Interviewer: The target is a putative bacterial DNA-invertase: MSRIFAYCRISTLDQTTENQRREIESAGFKIKPQQIIEEHISGSAATSERPGFNRLLARLKCGDQLIVTKLDRLGCNAMDIRKTVEQLTETGIRVHCLALGGIDLTSPTGKMMMQVISAVAEFERDLLLERTHSGDSKSPGRRETFWSTTCVK

The starting minibinder is: PSLEEVKRLFKKLQKSPDKQISKAMKEIYKIFMRDAERYGKKYSKEEYEAKLDKVYRDLKKFQ

The two are predicted to dock like this:
């Protein structure tokens, strides 16, 4: 039987996971509470640095479905998101993003959509490369610049 | 392609009868437009046009 999981990430300034759960239910997904993974972590953290997300990845098996409300739950930037979706696809997990109309990002149509996202992200990539720094990690806050720098790694 | 041509294709796809494509294109357009003016001043004309061409070619796959 196919299992359905949800990943809900909250930053300090985000709404509660309750809003994310409601969006998921409104889209027609009914998910057992044990299969809703909640994590309170900065969106600037790459998926590899999110303990809750990594524990979820270890639970997921071929045939499972993963629901997220927005793309930034799958990565800290478009390149990170692309890598995460590719990993899930290789494992046989279907990924749905509600902000993109609930499209299955691992389907043929979803892969074409990810190509568009990747092309848009190329603007971000070159910005991040130009900001190559050598020690600017001390700039606190959620400025777009700090966010991009922390995540490129 | 020009920025205006890319914008027109985005808007055309936002009217797609496929609701998943239409909604997805609306979300991606927001991301694209947020950064487009910012990067237009940062890149050379040739780099900017090349990045626009990539976006345009991938969008056309949905026509």
């Amino acid at each position: 039987m196919s299992r359905i999981f949800a990943y809900c990430r909250i930053s300090t300034l985000d709404q509660t996971t309750e809003n994310q759960r409601r969006e998921i239910e409104s889209a027609g997904f009914k998910i057992k509470p044990q299969q809703i993974i909640e994590e309170h972590i900065s969106g600037s953290a790459a998926t590899s640095e999110r303990p809750g997300f990594n524990r979820l990845l270890a639970r997921l098996k071929c045939g499972d479905q993963l629901i997220v409300t927005k793309l930034d739950r799958l990565g800290c930037n478009a390149m990170d998101i692309r890598k995460t979706v590719e990993q899930l696809t290789e494992t046989g997990i279907r990924v749905h993003c509600l902000a993109l109309g609930g499209i299955d990002l691992t389907s043929p149509t979803g892969k074409m959509m990810m190509q568009v996202i990747s092309a848009v992200a190329e603007f971000e990539r070159d910005l991040l490369l130009e900001r190559t720094h050598s020690g600017d990690s001390k700039s606190p806050g959620r400025r777009e610049t700090f966010w991009s720098t922390t995540c490129v790694k | 392609p020009s920025l205006e041509e890319v914008k027109r294709l985005f808007k055309k796809l936002q009217k797609s009868p496929d609701k998943q494509i239409s909604k997805a294109m609306k979300e991606i357009y927001k991301i694209f437009m947020r950064d487009a003016e910012r990067y237009g001043k940062k890149y050379s004309k040739e780099e900017y046009e090349a990045k626009l061409d990539k976006v345009y070619r991938d969008l056309k796959k949905f026509q």

All structures and binding effects here are computer predictions, not measurements.

What happens with the binder mutations Y39F and K51F?

Designer: Tyr39 rests against target Phe123, Glu124 and Leu127, while Lys51 touches target Phe123 and forms a salt bridge with Asp126. The pair is computed to be unfavorable, so the starting design remains the parent sequence. Both new rings reach Phe123, but the salt bridge disappears, as does another between binder Lys42 and target Glu130. Losing these charge pairs may outweigh the new packing.

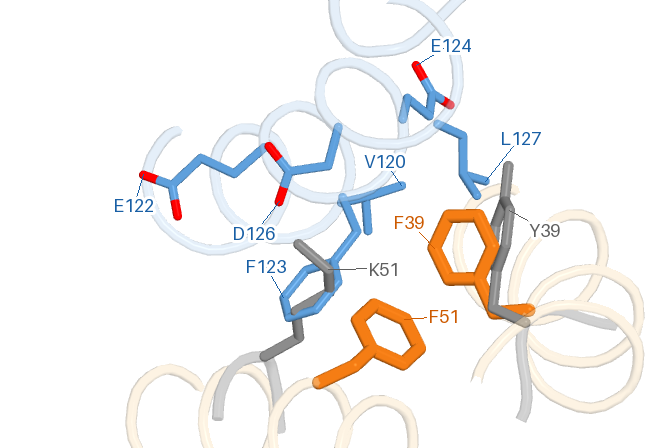
Y39F and K51F near target Phe123, Glu124 and Asp126, with old side chains gray, new ones orange and target residues blue. Throughout, dashed lines are the polar contacts of just the one model drawn; the discussion ignores those that don't recur across predictions.

Interviewer: What about D58Q with K61I?

Designer: Binder Asp58 lies against target Gln115 and Val116, and Lys61 hydrogen-bonds to that glutamine. The predicted effect is positive, and this becomes the parent sequence. Gln58 keeps the same neighbors, Ile61 grazes target Met112, and binder Ala36 now meets target Phe123. Removing charges beside a nonpolar patch may help, though neither mutation is isolated.

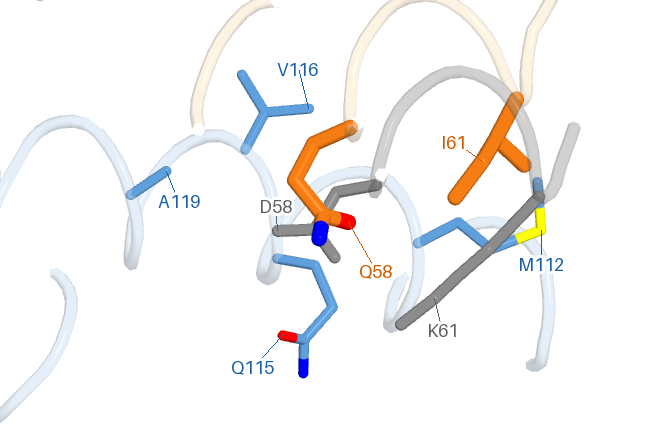
D58Q and K61I beside target Met112, Gln115 and Val116.

Interviewer: And K23V with F62I?

Designer: Binder Lys23 touches target Leu100, and Phe62 covers target Met112, Met113 and Val116. This step is a predicted loss and is dropped. Val23 meets target Ala99 instead, and Ile62 no longer reaches Val116. The shorter side chains probably cover this hydrophobic surface less well.

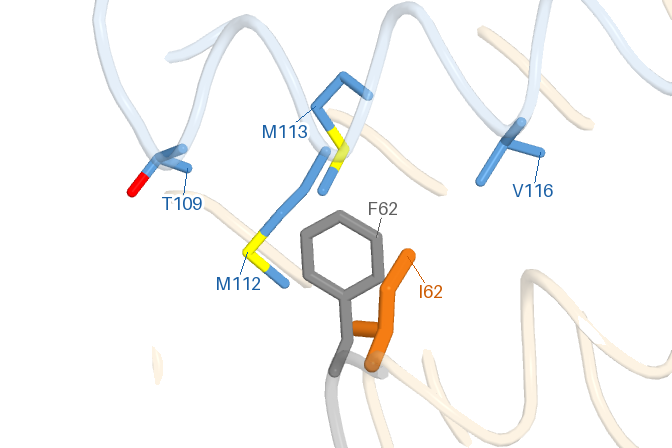
F62I with target Met112, Met113 and Val116.

Interviewer: How do I21V, Y43M and Y48L fare?

Designer: Binder Ile21 grazes target Met113, and both tyrosines touch target Phe123. Tyr43 also contacts target Leu127 and hydrogen-bonds to the target backbone. Together the mutations are predicted to diminish binding and are discarded. Val21 settles against Met113, and Met43 and Leu48 still touch Phe123, but position 43 loses its hydrogen bonds and Leu127 contact, a possible cause.

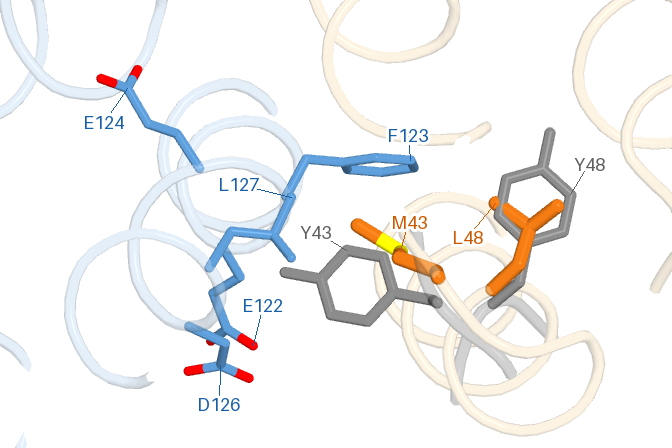
Y43M and Y48L near target Glu122, Phe123 and Leu127.

Interviewer: What comes of I31Y and A36V?

Designer: Binder Ile31 contacts target Leu71 and Ala78, and Ala36 contacts target Phe123. The predicted effect is neutral, so the parent sequence stays. Tyr31 reaches target Leu71, Asn77 and Ile81 and hydrogen-bonds to the backbone of Asp72, while Val36 keeps Phe123. A lost hydrogen bond from binder Tyr43 may offset the additions.

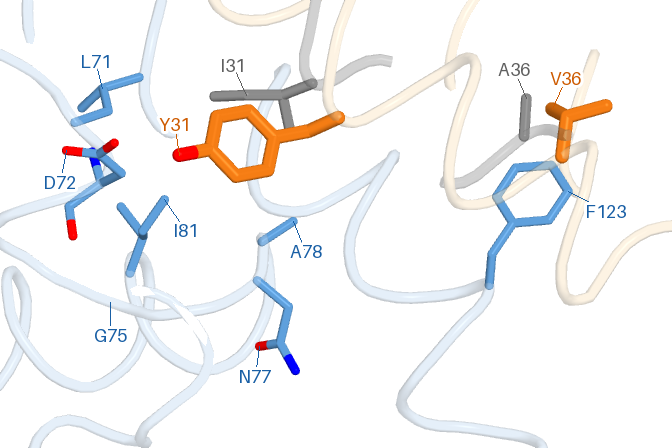
I31Y and A36V with target Leu71, Asp72, Asn77, Ile81 and Phe123.

Interviewer: What about R34Y, V55W and I61Y?

Designer: Binder Val55 sits against target Ala119 and Val120, while Arg34 and Ile61 only brush target Cys76 and Met112, respectively. The step is predicted to destabilize the complex severely and is dropped. Tyr34 has no lasting partner, Tyr61 leans on Met112, and Trp55 trades Val120 for target Phe123. Tryptophan may be too bulky here, but the other mutations could contribute.

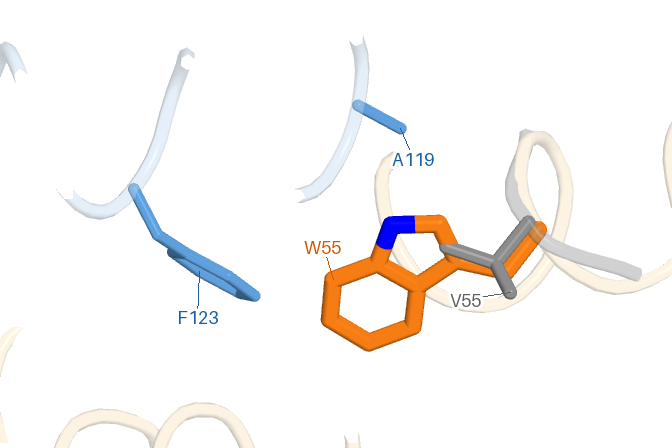
V55W near target Ala119 and Phe123, with the old binder overlaid on the new pose.

Interviewer: And I21Y with L52M?

Designer: Binder Ile21 and Leu52 make only glancing contact with target Met113 and Phe123, respectively. The predicted effect is negative, so neither is kept. Both replacements sit more firmly against those same partners, so the contacts do not explain the result.

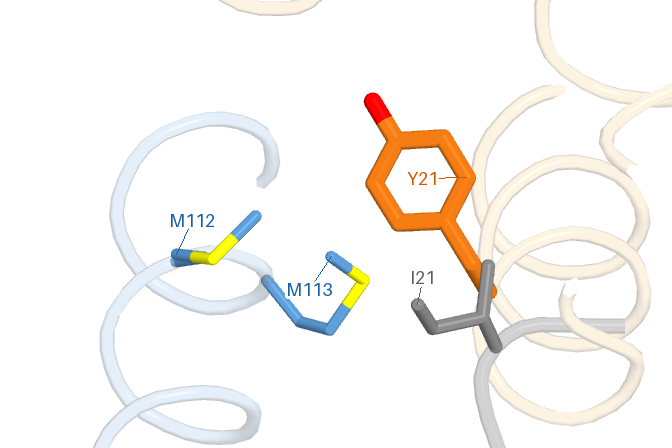
I21Y beside target Met112 and Met113.

Interviewer: What if Y39F is paired with Q58I?

Designer: Binder Tyr39 touches target Phe123, Glu124 and Leu127 and hydrogen-bonds to the glutamate. Gln58 contacts target Gln115 and Val116. This is a large predicted loss, and the parent sequence stands. Both replacements keep their neighbors, but Phe39 lacks the hydroxyl for that hydrogen bond, and Ile58 puts a nonpolar group beside Gln115. Either loss of polarity could matter.

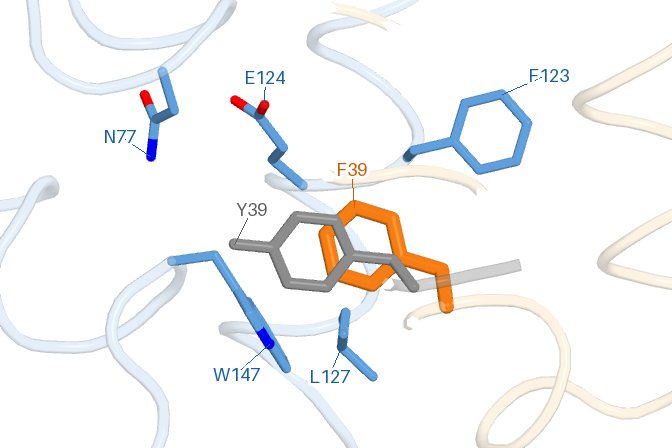
Y39F with target Phe123, Glu124 and Leu127.

Interviewer: How about I28A and D35E?

Designer: Binder Ile28 nestles against target Val116 and Ile117. Asp35 touches target Val120, hydrogen-bonds to the backbone of Ala78 and lies near the like-charged Glu124. The pair is computed to be strongly unfavorable and is discarded. Ala28 hardly reaches the target, while Glu35 loses the hydrogen bond and stays near Glu124. Lost hydrophobic packing with unrelieved repulsion is a likely explanation.

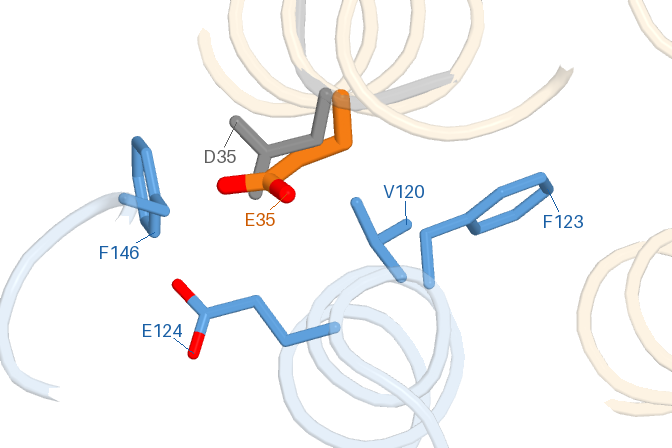
D35E near target Val120 and Glu124, with the old binder overlaid on the new pose.

Interviewer: What do I31P, K41E and Y43F do?

Designer: Binder Ile31 touches target Leu71 and Ala78, and Lys41 has no consistent partner. Tyr43 contacts target Phe123 and Leu127 and hydrogen-bonds to the nearby backbone. The combination is predicted to boost binding and becomes the parent sequence. The binder shifts, bringing Pro31 against target Val120 and Phe146, and Phe43 against target Asp126, Leu127 and Glu130. Glu41 remains unengaged. Proline can bend a helix and may encourage this new fit, but no single mutation can take the credit.

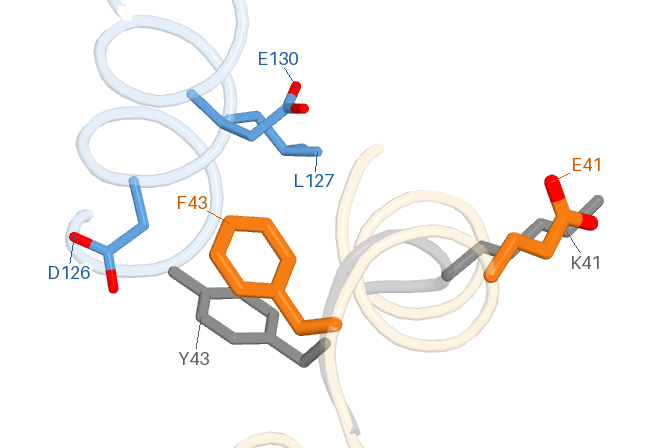
Y43F and K41E with target Asp126, Leu127 and Glu130, the old binder overlaid on the new pose.

Interviewer: And A24S with D35L?

Designer: Binder Ala24 touches target Leu100 and Met113, while Asp35 now lies against target Leu127 and the negatively charged Glu124. This step is predicted to stabilize the complex, and both mutations join the parent sequence. Ser24 keeps the same partners, and Leu35 contacts target Glu124, Glu144, Thr145 and Phe146. Replacing charge repulsion with packing against that loop plausibly helps, although Ser24 may contribute too.

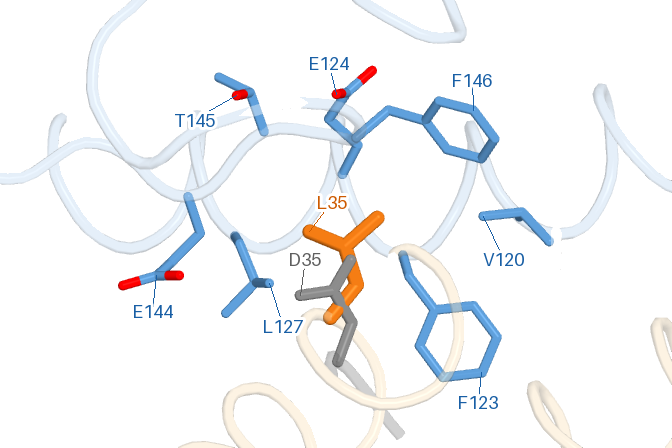
D35L among target Glu124, Glu144, Thr145 and Phe146.

Interviewer: What about K19Q and P31I?

Designer: Binder Lys19 skims target Gly101, and Pro31 rests on target Phe146. Predicted binding is essentially unchanged, so the parent sequence stays. Both new residues make only faint contact. Some packing on the target's Glu144 to Phe146 loop disappears, perhaps balanced by binder Val55 and Phe62 reaching target Val120 and Val116. Proline therefore seems dispensable in this background.

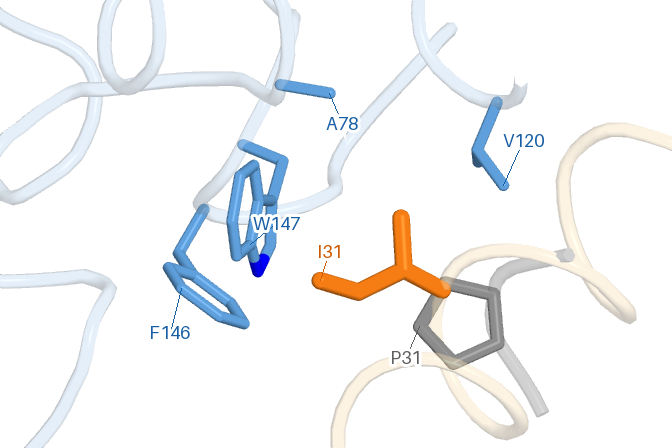
P31I near target Ala78, Val120 and Phe146.

Interviewer: How does P31D do with Q58L?

Designer: Binder Pro31 has its contact with target Phe146, and Gln58 touches target Gln115 and Val116. The predicted effect is negative, and the pair is dropped. Leu58 keeps both partners, while Asp31 only brushes target Val120, and loop contacts recede. The previous step tolerates similar losses, so a charge near nonpolar surface, or lost polarity at position 58, seems a likelier cause.

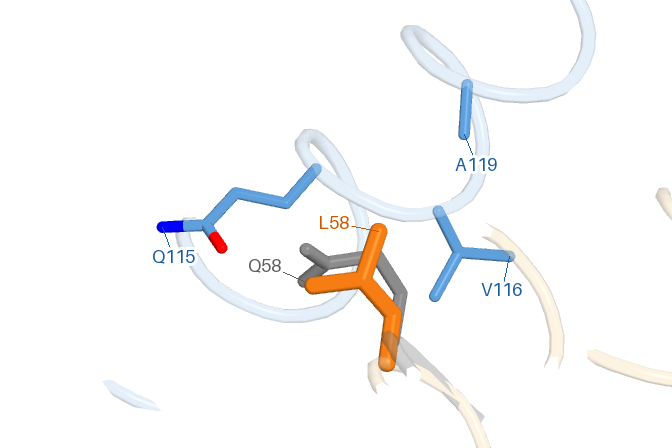
Q58L beside target Gln115, Val116 and Ala119.

Interviewer: And P31D with K42V?

Designer: Binder Pro31 again starts on target Phe146, and Lys42 lightly touches target Leu127 and Glu130. The step is computed to be unfavorable and is not kept. Val42 fits more closely against both partners, but Asp31 scarcely reaches target Val120. Aspartate is common to both predicted losses, which casts suspicion on it without isolating it.

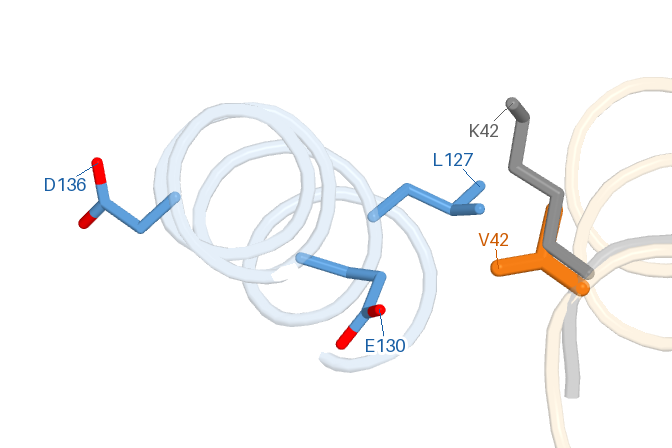
K42V near target Leu127 and Glu130.

Interviewer: What happens with Q20L and L35T?

Designer: Binder Gln20 contacts target Gly101 and Ile103, while Leu35 spans target Glu124 and the Glu144 to Phe146 loop. These mutations are predicted to diminish binding, so the parent sequence stands. Leu20 meets target Ile103 and Thr109, and Thr35 touches target Phe123 and Glu124 but leaves the loop. Binder Met25 and Ile28 also lose target Met113, so thinner hydrophobic packing may be responsible.

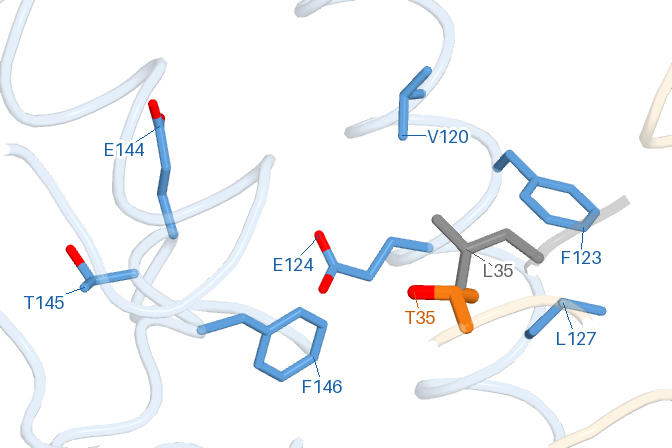
L35T with target Phe123, Glu124, Glu144 and Phe146.

Interviewer: How about M25L, I28L and F62L?

Designer: All three binder residues touch target Met113. Ile28 also reaches target Val116, Ile117 and Phe146, and Phe62 reaches target Met112. The step is computed to be neutral and is not carried forward. The leucines preserve these contacts except for Val116, suggesting that this patch accepts different sizeable hydrophobic side chains.

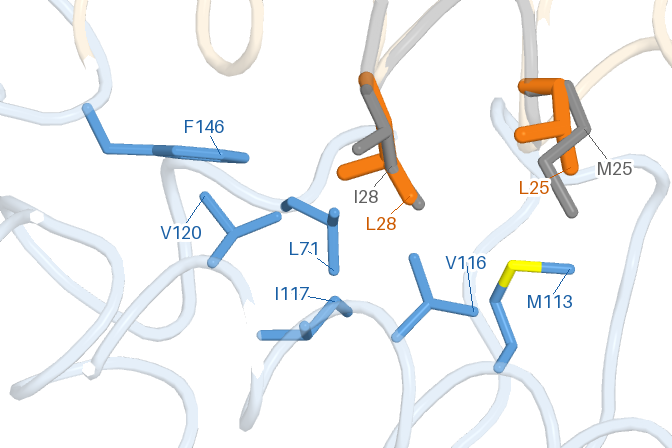
I28L and M25L near target Met113, Val116, Ile117 and Phe146.

Interviewer: And R38K with Q58N?

Designer: Binder Arg38 touches target Leu127 and forms a salt bridge with Glu144, close to the target's like-charged Arg142. Gln58 contacts target Gln115 and Val116. There is little predicted change, and the parent sequence is retained. Asn58 keeps its partners, and Lys38 still touches Leu127 and Glu144. Both the salt bridge and the repulsion disappear, perhaps canceling out.

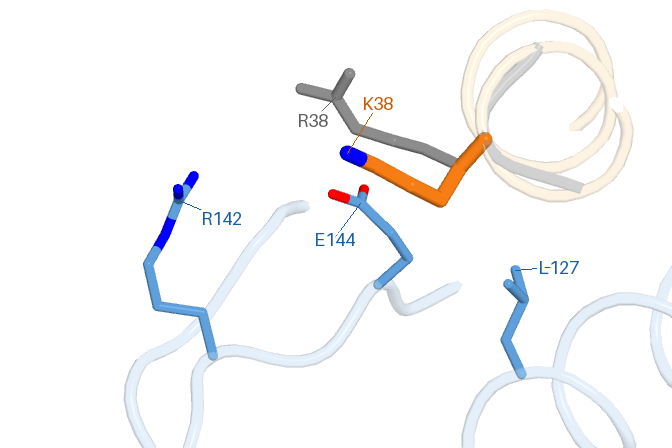
R38K beside target Leu127, Arg142 and Glu144.

Interviewer: Which design is best overall?

Designer: The one carrying A24S, I31P, D35L, K41E, Y43F, D58Q and K61I. It is a large predicted gain over the start, with a confidently modelled interface: PSLEEVKRLFKKLQKSPDKQISKSMKEIYKPFMRLAERYGEKFSKEEYEAKLDKVYRQLKIFQ

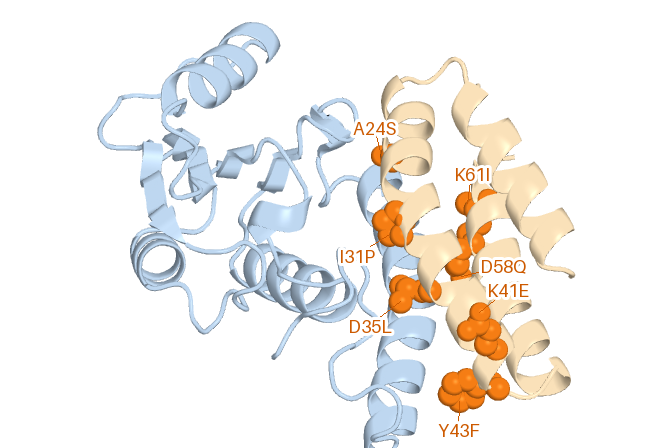
The final complex, with the target pale blue, the binder pale orange and side chains that differ from the start as orange spheres.

Interviewer: What does this target want from a binder?

Designer: The predictions favor hydrophobic coverage of the target helix from Met112 to Phe123. Binder positions 25, 28 and 62 suit sizeable nonpolar side chains around target Met113, while binder Phe32, Tyr48 and the compact Val55 gather around target Phe123. Leucine suits binder position 35, between target Glu124 and Phe146, and phenylalanine at 43 covers target Leu127.

Along the polar edge, they favor tyrosine at binder position 39 and lysine at 51, facing target Asp126, and a neutral amide at 58 beside target Gln115.

They argue against alanine at 28, aspartate at 31, an acid or threonine at 35, phenylalanine at 39, tryptophan at 55 and nonpolar residues at 58. Because every step combines mutations, each of these preferences remains an inference.